Design review of a nanobody against a Gemmatimonas GxxExxY protein

Target, a GxxExxY protein from Gemmatimonas sp. (possibly one domain of it): MMDDSLTDGITADVVDASIQIHRDLGPGLLEWVYELPLKDEIERRGYVVERQKELPLTYRGRTLNHAFRMDLLVNGRILVEVKSSERPSRVHARELFTSLRIMRLPVGLVTNFGLDRMIDGSNRVTTQRFVP

Starting binder, a 113-residue nanobody (VHH): QVQLQESGGGLVQPGGSLRLSCAASGTILSVRTVGWYRQAPGKERELVASIYGRNKTKYAESVEGRFTISRDNVKNTLYLQMNSLKPEDTAMYYCRDEVTGSWGQGTQVTVSS

Predicted starting complex, target first:
Amino acid sequence: MMDDSLTDGITADVVDASIQIHRDLGPGLLEWVYELPLKDEIERRGYVVERQKELPLTYRGRTLNHAFRMDLLVNGRILVEVKSSERPSRVHARELFTSLRIMRLPVGLVTNFGLDRMIDGSNRVTTQRFVP
Amino acid sequence: QVQLQESGGGLVQPGGSLRLSCAASGTILSVRTVGWYRQAPGKERELVASIYGRNKTKYAESVEGRFTISRDNVKNTLYLQMNSLKPEDTAMYYCRDEVTGSWGQGTQVTVSS
Repeated sequence: MMDDSLTDGITADVVDASIQIHRDLGPGLLEWVYELPLKDEIERRGYVVERQKELPLTYRGRTLNHAFRMDLLVNGRILVEVKSSERPSRVHARELFTSLRIMRLPVGLVTNFGLDRMIDGSNRVTTQRFVP
Repeated sequence: QVQLQESGGGLVQPGGSLRLSCAASGTILSVRTVGWYRQAPGKERELVASIYGRNKTKYAESVEGRFTISRDNVKNTLYLQMNSLKPEDTAMYYCRDEVTGSWGQGTQVTVSS
């Protein structure tokens, strides 16, 4: 279990990286255009990033080896979903929460490059506070 | 396979100092988010200090100003310099590679008069 304050520091760096990419490229490009520049910038800031990682899903006793594909996975624990949409980021946050639960990851971040301001397009989602 | 080995713990009087070391193999600490955690008897393991990003550091409020985290890239070793030790610092100390979540086996620090 990663410390909440350390997670805060890392996610702040990811948000700042996304702000830089959004400033450099502008809104309204297709999602995949933002992924590689964002990955590169996060890596430049000193983090390990995996792109398009496929993960297995076990459902009713069967393992599906290529069931999910992540956009970016930072330090093996923080899922970053890349969006380019004019829709409010809270819609994407709900989808991310489901992905986090299925993949058993504690933290995720929506980075929506489709809005005028990147800070409005960033949403952090955690599963640690949602304990039944 | 990441392997982490802590050393440098021991018994020390209040106000004393210790330097903990964490030797790593199977990973390169200089390019990773890494940290020191501690666990006192009957308590949960808690973050003490970490290095993240290139050279950013984070400290638990209870140790800030007294503890210093550092690393030696040539020796692939993480350090924790602990000064002005208090009985409340008594715990098992662990290093961690935050990327893989791998732990060392720990080194005991006991601060007692």

Numbering is sequential along each chain and follows no antibody scheme. The site on the target takes in its N-terminus (Met1 to Asp3), a helical face (Ser5, Leu6, Gly9, Ile10, Asp13), a helix end and the following loop (Arg44 to Val48), and a loop entering a strand (Asn75 to Arg77). All structures and outcomes here are model predictions, untested by experiment. Each round makes one or more substitutions in the template, the best binder so far, and is compared with it.

Round 1. After V99A in CDR3, the predicted affinity for the target is lower. Both valine and alanine rest against the target's Val48 and Asn75, so the partners do not change. In this template, the smaller side chain may simply cover them less well.

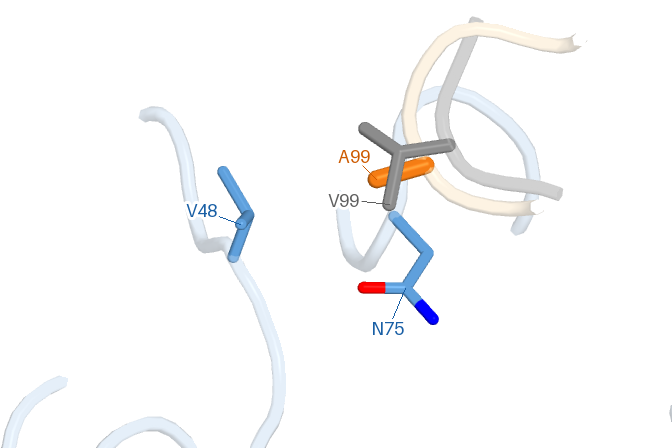
V99A beside target Val48 and Asn75, with the old side chain in gray, the new one in orange and target residues in blue. Only one of the repeated predictions is pictured each time, with dashes for its possible hydrogen bonds; only those that persist from model to model count as bonds in the text.

Round 2. G53S in CDR2, compared with the template, produces far looser predicted binding. The backbone of Gly53 hydrogen-bonds to the target's Tyr47, whereas the serine variant cannot be placed reliably on the target. This close approach may leave no room for a side chain, or may need a backbone shape that favors glycine.

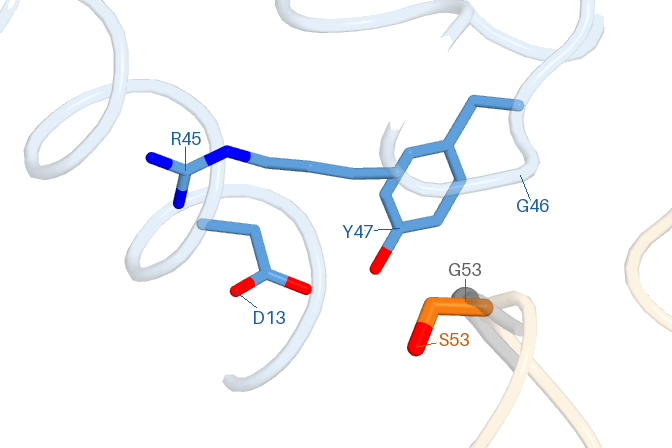
G53S with target Asp13, Arg45, Gly46 and Tyr47.

Round 3. The computed effect of E98R in CDR3 is strongly negative. Glu98 lies against the target's Leu6 and makes a backbone hydrogen bond to its Arg77; with arginine, no dependable complex emerges. The binder's Arg96 is already near Arg77, so further positive charge probably adds repulsion.

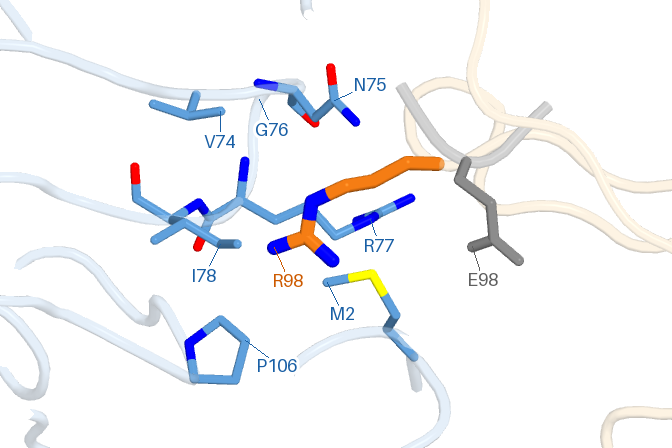
E98R, overlaid on the template's pose, with target Met2, Asn75, Arg77 and nearby residues.

Round 4. The T33Y variant, changed in CDR1, is predicted to bind far worse than the template. Thr33 touches the target's Leu6 and hydrogen-bonds to its Asn75, pairing nonpolar and polar contact in one compact residue. The variant's position is uncertain, plausibly because a tyrosine ring is too large for that space.

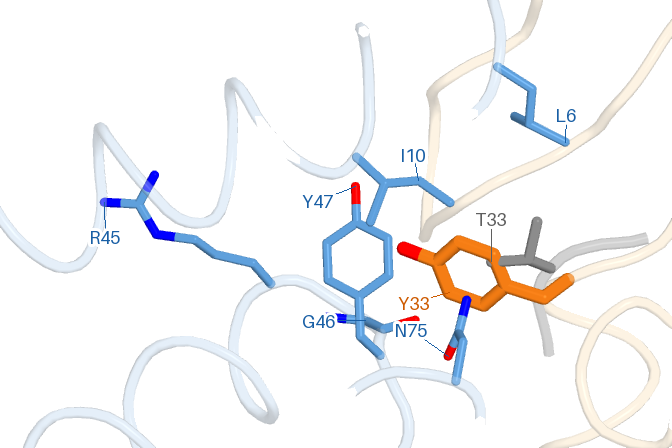
T33Y, overlaid on the template's pose, with target Leu6, Ile10, Asn75 and nearby residues.

Round 5. With Y52N in CDR2, predicted affinity falls sharply. Tyr52 covers the target's Leu6, Gly9 and Tyr47, and the asparagine variant finds no convincing placement. A glycine leaves an open patch on a helix, which a flat ring can likely cover better than a short polar amide.

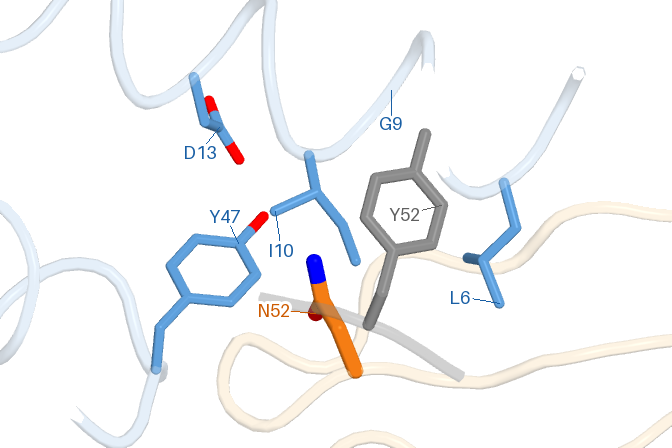
Y52N, overlaid on the template's pose, with target Leu6, Gly9, Ile10, Asp13 and Tyr47.

Round 6. When V31I and T33S in CDR1 and K56S in CDR2 are introduced together, modelled binding is greatly weakened. In the template, Val31 grazes the target's Gly46 and Val48, Thr33 meets Leu6 and Asn75, and Lys56 forms a salt bridge with Asp13. The variant has no reliable arrangement. Losing the lysine's charge or the threonine's methyl group could matter, but the substitutions cannot be separated here.

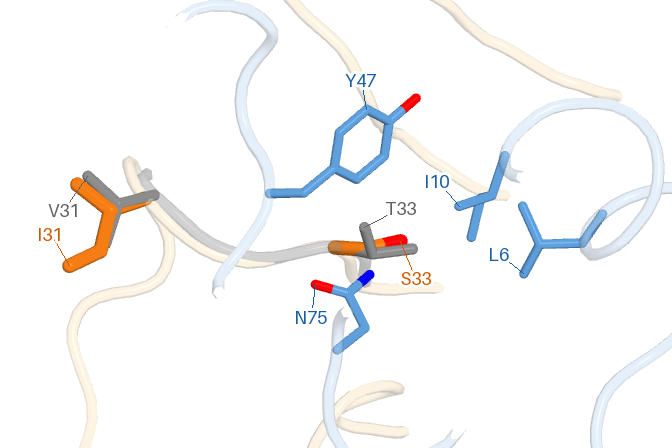
T33S and V31I, overlaid on the template's pose, with target Leu6, Ile10, Tyr47 and Asn75.

Round 7. After V31P in CDR1, the predicted affinity is higher, and this variant becomes the template. Where valine only brushes the target's Gly46 and Val48, proline sits firmly against Gly46, and its ring may also steady the loop. The binder's Glu98 gains contact with target Met2, while Tyr52 loses target Tyr47 and Arg54 loses its backbone hydrogen bond with target Arg45.

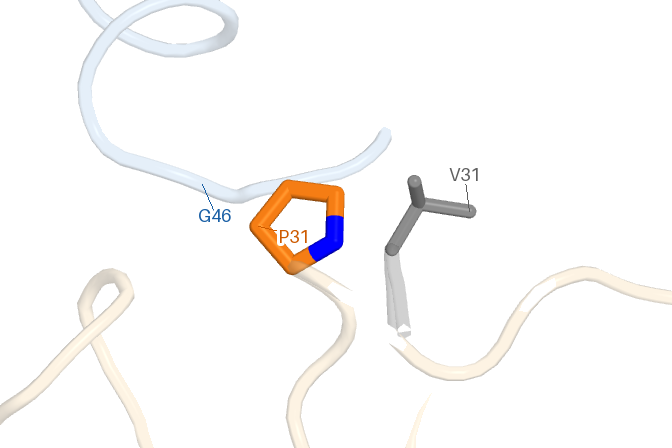
V31P beside target Gly46.

Round 8. T33Y in CDR1 with R96V and E98L in CDR3 produces far looser predicted binding than the template. Thr33 engages the target's Leu6 and Asn75, Arg96 bonds to the backbone of Met1, and Glu98 meets Met2, Leu6 and Arg77. The variant yields no trustworthy complex, although it removes the like-charge pairing of binder Arg96 and target Arg77. T33Y alone was very damaging in round 4, so little can be concluded about the other two substitutions.

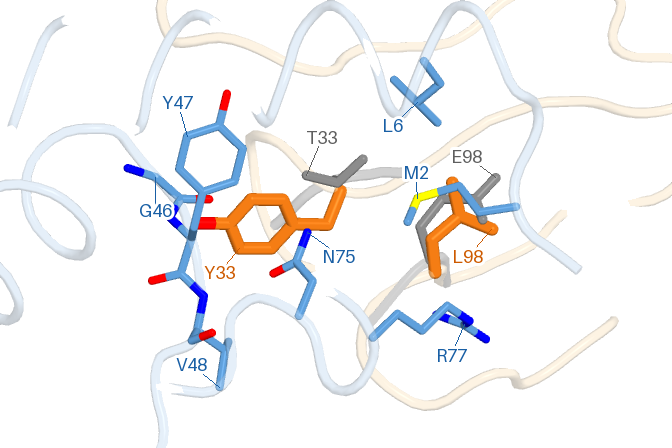
T33Y and E98L, overlaid on the template's pose, with target Met2, Leu6, Asn75, Arg77 and nearby residues.

Round 9. The predicted effect of I28T in CDR1 with E98D and V99A in CDR3 is positive, and all three are carried forward. Position 28 makes no lasting contact either way, and Ala99 keeps the target's Val48 and Asn75. Asp98 gives up glutamate's contacts with target Met2 and Leu6, but hydrogen-bonds to Asn75 and forms a salt bridge with Arg77. The shorter acid may place its charge better, though it is not tested alone. The binder's Arg54 regains its backbone bond with target Arg45 and Lys58 meets Ser5, while Thr33 loses its bond to Asn75, Ser50 leaves Leu6 and Arg96 releases Met1.

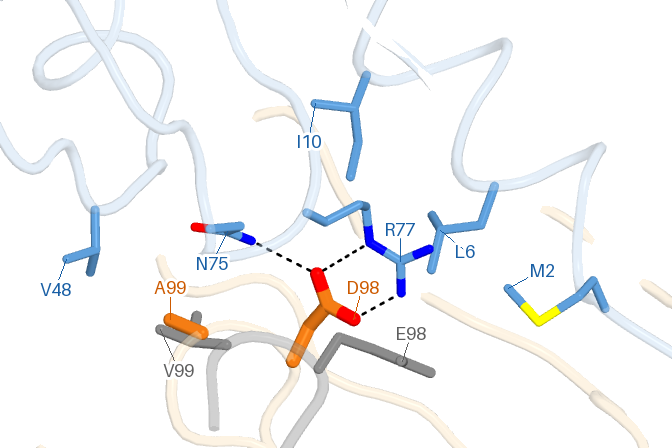
E98D and V99A with target Met2, Leu6, Ile10, Val48, Asn75 and Arg77.

Round 10. The variant carrying P31S, D98E and A99V is predicted to bind worse than the template. Ser31 only skims the target's Gly46 and Tyr47, and Val99 keeps the same partners as alanine. Glu98 returns to target Met2 and Leu6, without the Asn75 bond or the Arg77 salt bridge. The binder's Thr33, Ser50 and Arg96 recover the contacts lost in round 9, which apparently does not offset the combined changes.

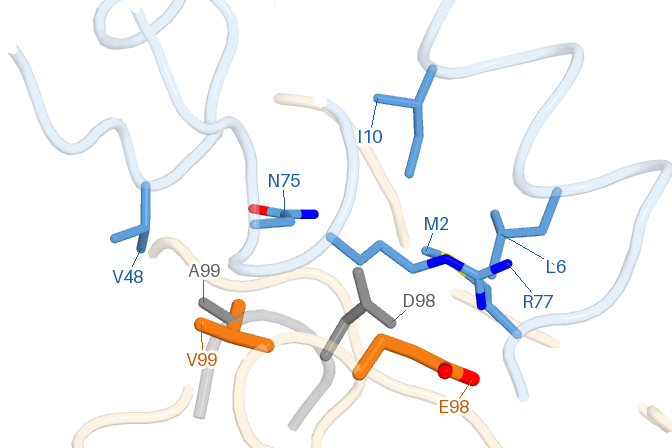
D98E and A99V with target Met2, Leu6, Ile10, Val48, Asn75 and Arg77.

Round 11. With Y52N, now made in the current template, predicted affinity again drops steeply. Tyr52 here rests on the target's Leu6 and Gly9, and the asparagine variant cannot be positioned with confidence. The ring's value therefore seems to lie on the helix, even without the earlier Tyr47 contact.

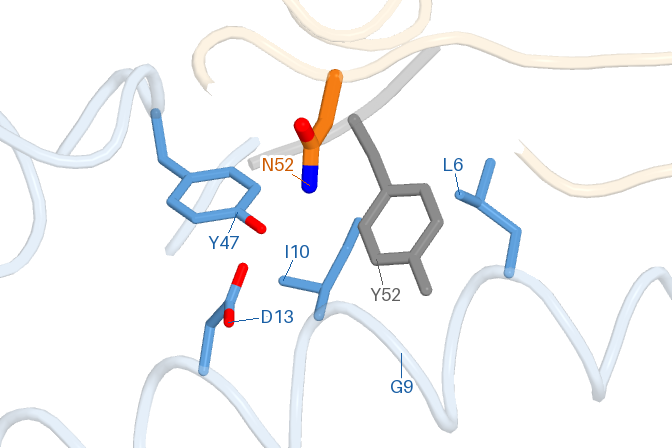
Y52N, overlaid on the template's pose, with target Leu6, Gly9, Ile10, Asp13 and Tyr47.

Round 12. When P31I is introduced into the template, predicted binding is weakened. Isoleucine makes only glancing contact with the target's Gly46, although the binder's Thr33 regains its bond to target Asn75. Valine and serine also touch this spot only lightly, suggesting that proline's shape or rigidity matters more than hydrophobic bulk.

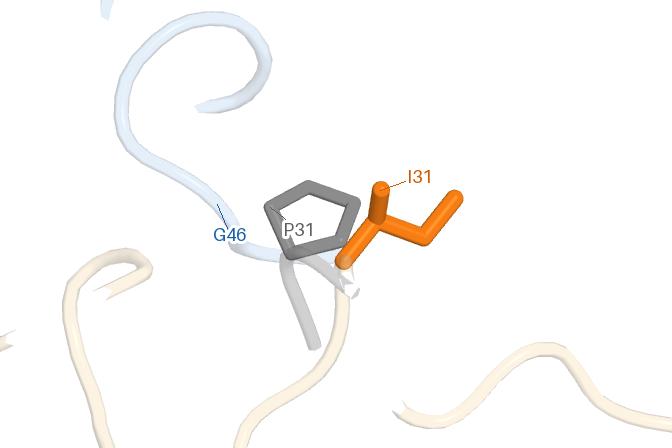
P31I beside target Gly46.

Round 13. After R32L in CDR1, the predicted affinity is much lower. Arg32 has only marginal contact with the target's Gly46 and Val48, yet the leucine variant has no credible placement. The contacts do not explain a loss this large.

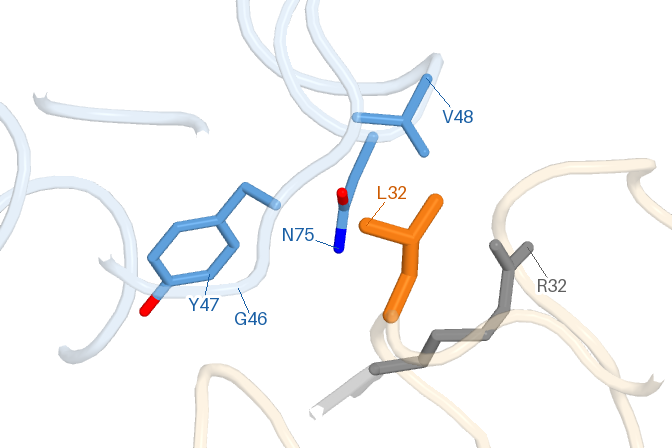
R32L with target Gly46, Tyr47, Val48 and Asn75.

Round 14. V34L in CDR1 produces tighter predicted binding than the template and is kept. Neither side chain makes steady contact with the target. However, the binder's Thr33 recovers its bond to target Asn75, Ser50 returns to Leu6, and Arg96 settles against Met2. The effect is presumably indirect, with leucine adjusting the nanobody's internal packing and thereby its binding face.

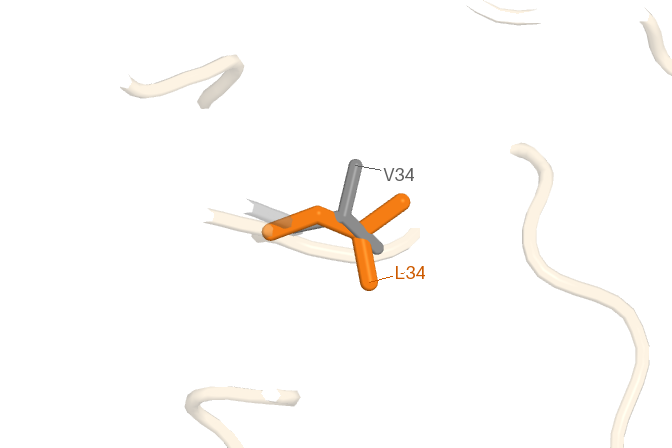
V34L, with no target residue near enough to be drawn.

Round 15. The modelled effect of K56H in CDR2 is strongly negative. Lysine's salt bridge with the target's Asp13 gives way to a faint touch from histidine, which is shorter and mostly uncharged at neutral pH. The binder's Ser50 also loses target Leu6, and Arg54 loses its bond to the backbone of target Arg44. The charge pair may help hold the rest of CDR2 in place.

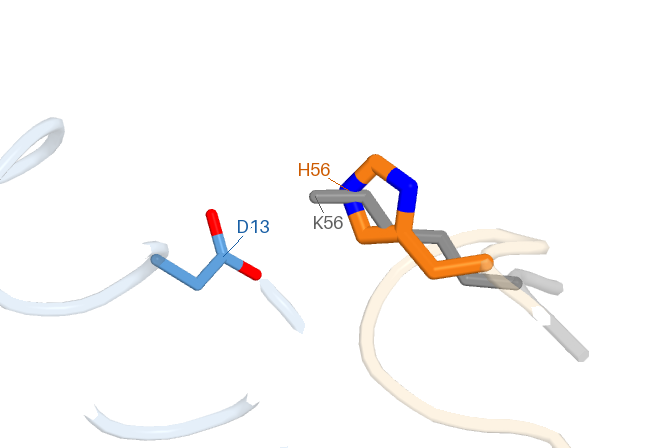
K56H beside target Asp13.

Round 16. The A99V variant is predicted to bind far worse than the template. Valine keeps the target's Asn75 but loses Val48, and the binder also loses the Gly53 bond to Tyr47, the Asp98 bond to Asn75 and the Arg96 contact with Met2. Since valine was preferred in round 1, the best size here appears to depend on context. Alanine may leave room for Asp98 to engage, though the two templates also differ in CDR1.

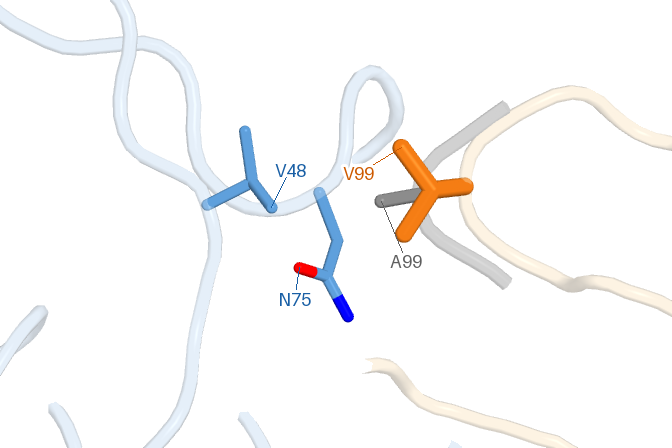
A99V beside target Val48 and Asn75.

Round 17. With Y52L in CDR2 and D98S and A99L in CDR3, computed affinity falls a long way, and the variant's position is unresolved. The set removes the ring over the target's Leu6 and Gly9, drops the acid paired with Arg77, and adds bulk beside Val48 and Asn75. Each could hurt, but none is isolated.

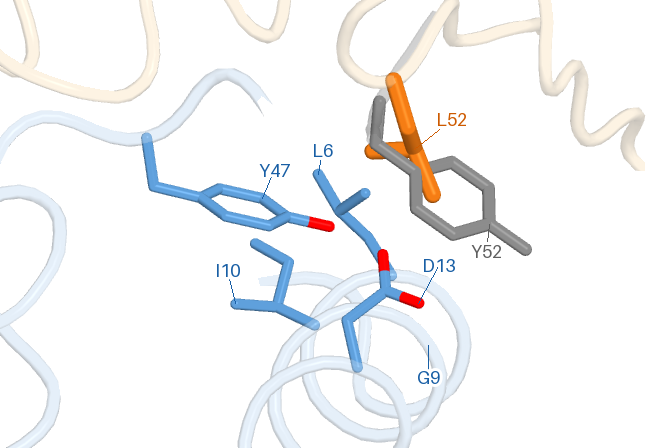
Y52L, overlaid on the template's pose, with target Leu6, Gly9, Ile10, Asp13 and Tyr47.

Round 18. When Y52G is introduced into the template, predicted binding is severely weakened. Glycine has no side chain to lay over the target's Leu6 and Gly9, and no well-defined complex results. Together with the asparagine and leucine variants, this points to a need for the aromatic ring.

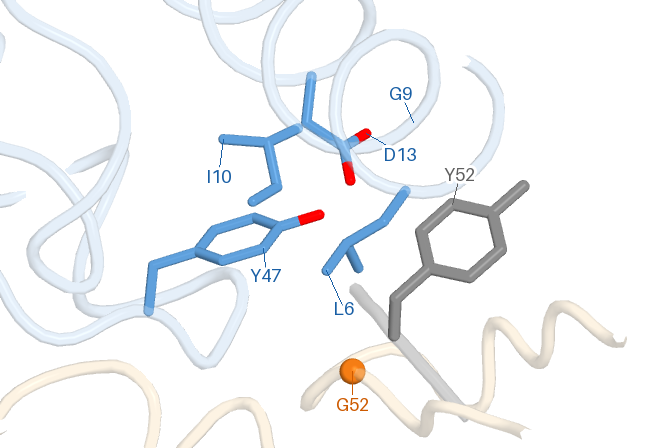
Y52G with target Leu6, Gly9, Ile10, Asp13 and Tyr47.

The best design is the round 14 variant, carrying I28T, V31P, V34L, E98D and V99A. It is predicted to bind far better than the start, with moderate confidence in the modelled interface.

Final binder: QVQLQESGGGLVQPGGSLRLSCAASGTTLSPRTLGWYRQAPGKERELVASIYGRNKTKYAESVEGRFTISRDNVKNTLYLQMNSLKPEDTAMYYCRDDATGSWGQGTQVTVSS

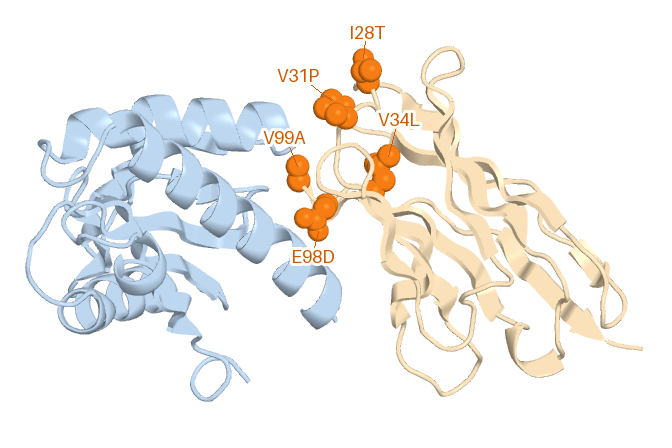
The final complex, with the target in pale blue, the binder in pale orange and the side chains that differ from the start as orange spheres.

On the target's helical face, the predictions favor covering Leu6 and Gly9 with the ring of binder Tyr52, with a compact Thr33 spanning Leu6 and Asn75. They favor opposite charges at two points: a long cation, binder Lys56, for target Asp13, and a short acid, binder Asp98, for target Arg77, although Asp98 was gained only in combination. Around target Arg44 to Tyr47, they favor a close approach, with binder Pro31 against Gly46 and with Gly53 and Arg54 making hydrogen bonds that involve backbone atoms. In the final setting, target Val48 and Asn75 are best met by a small Ala99, and binder Leu34 appears to support the interface from behind.

The predictions argue against a side chain at binder position 53, a large ring at 33, a small residue at 52, positive charge at 98 and loss of charge at 56. They also favor keeping Arg32 despite its slight contact, and rechecking the size of residue 99 whenever the surrounding loops change.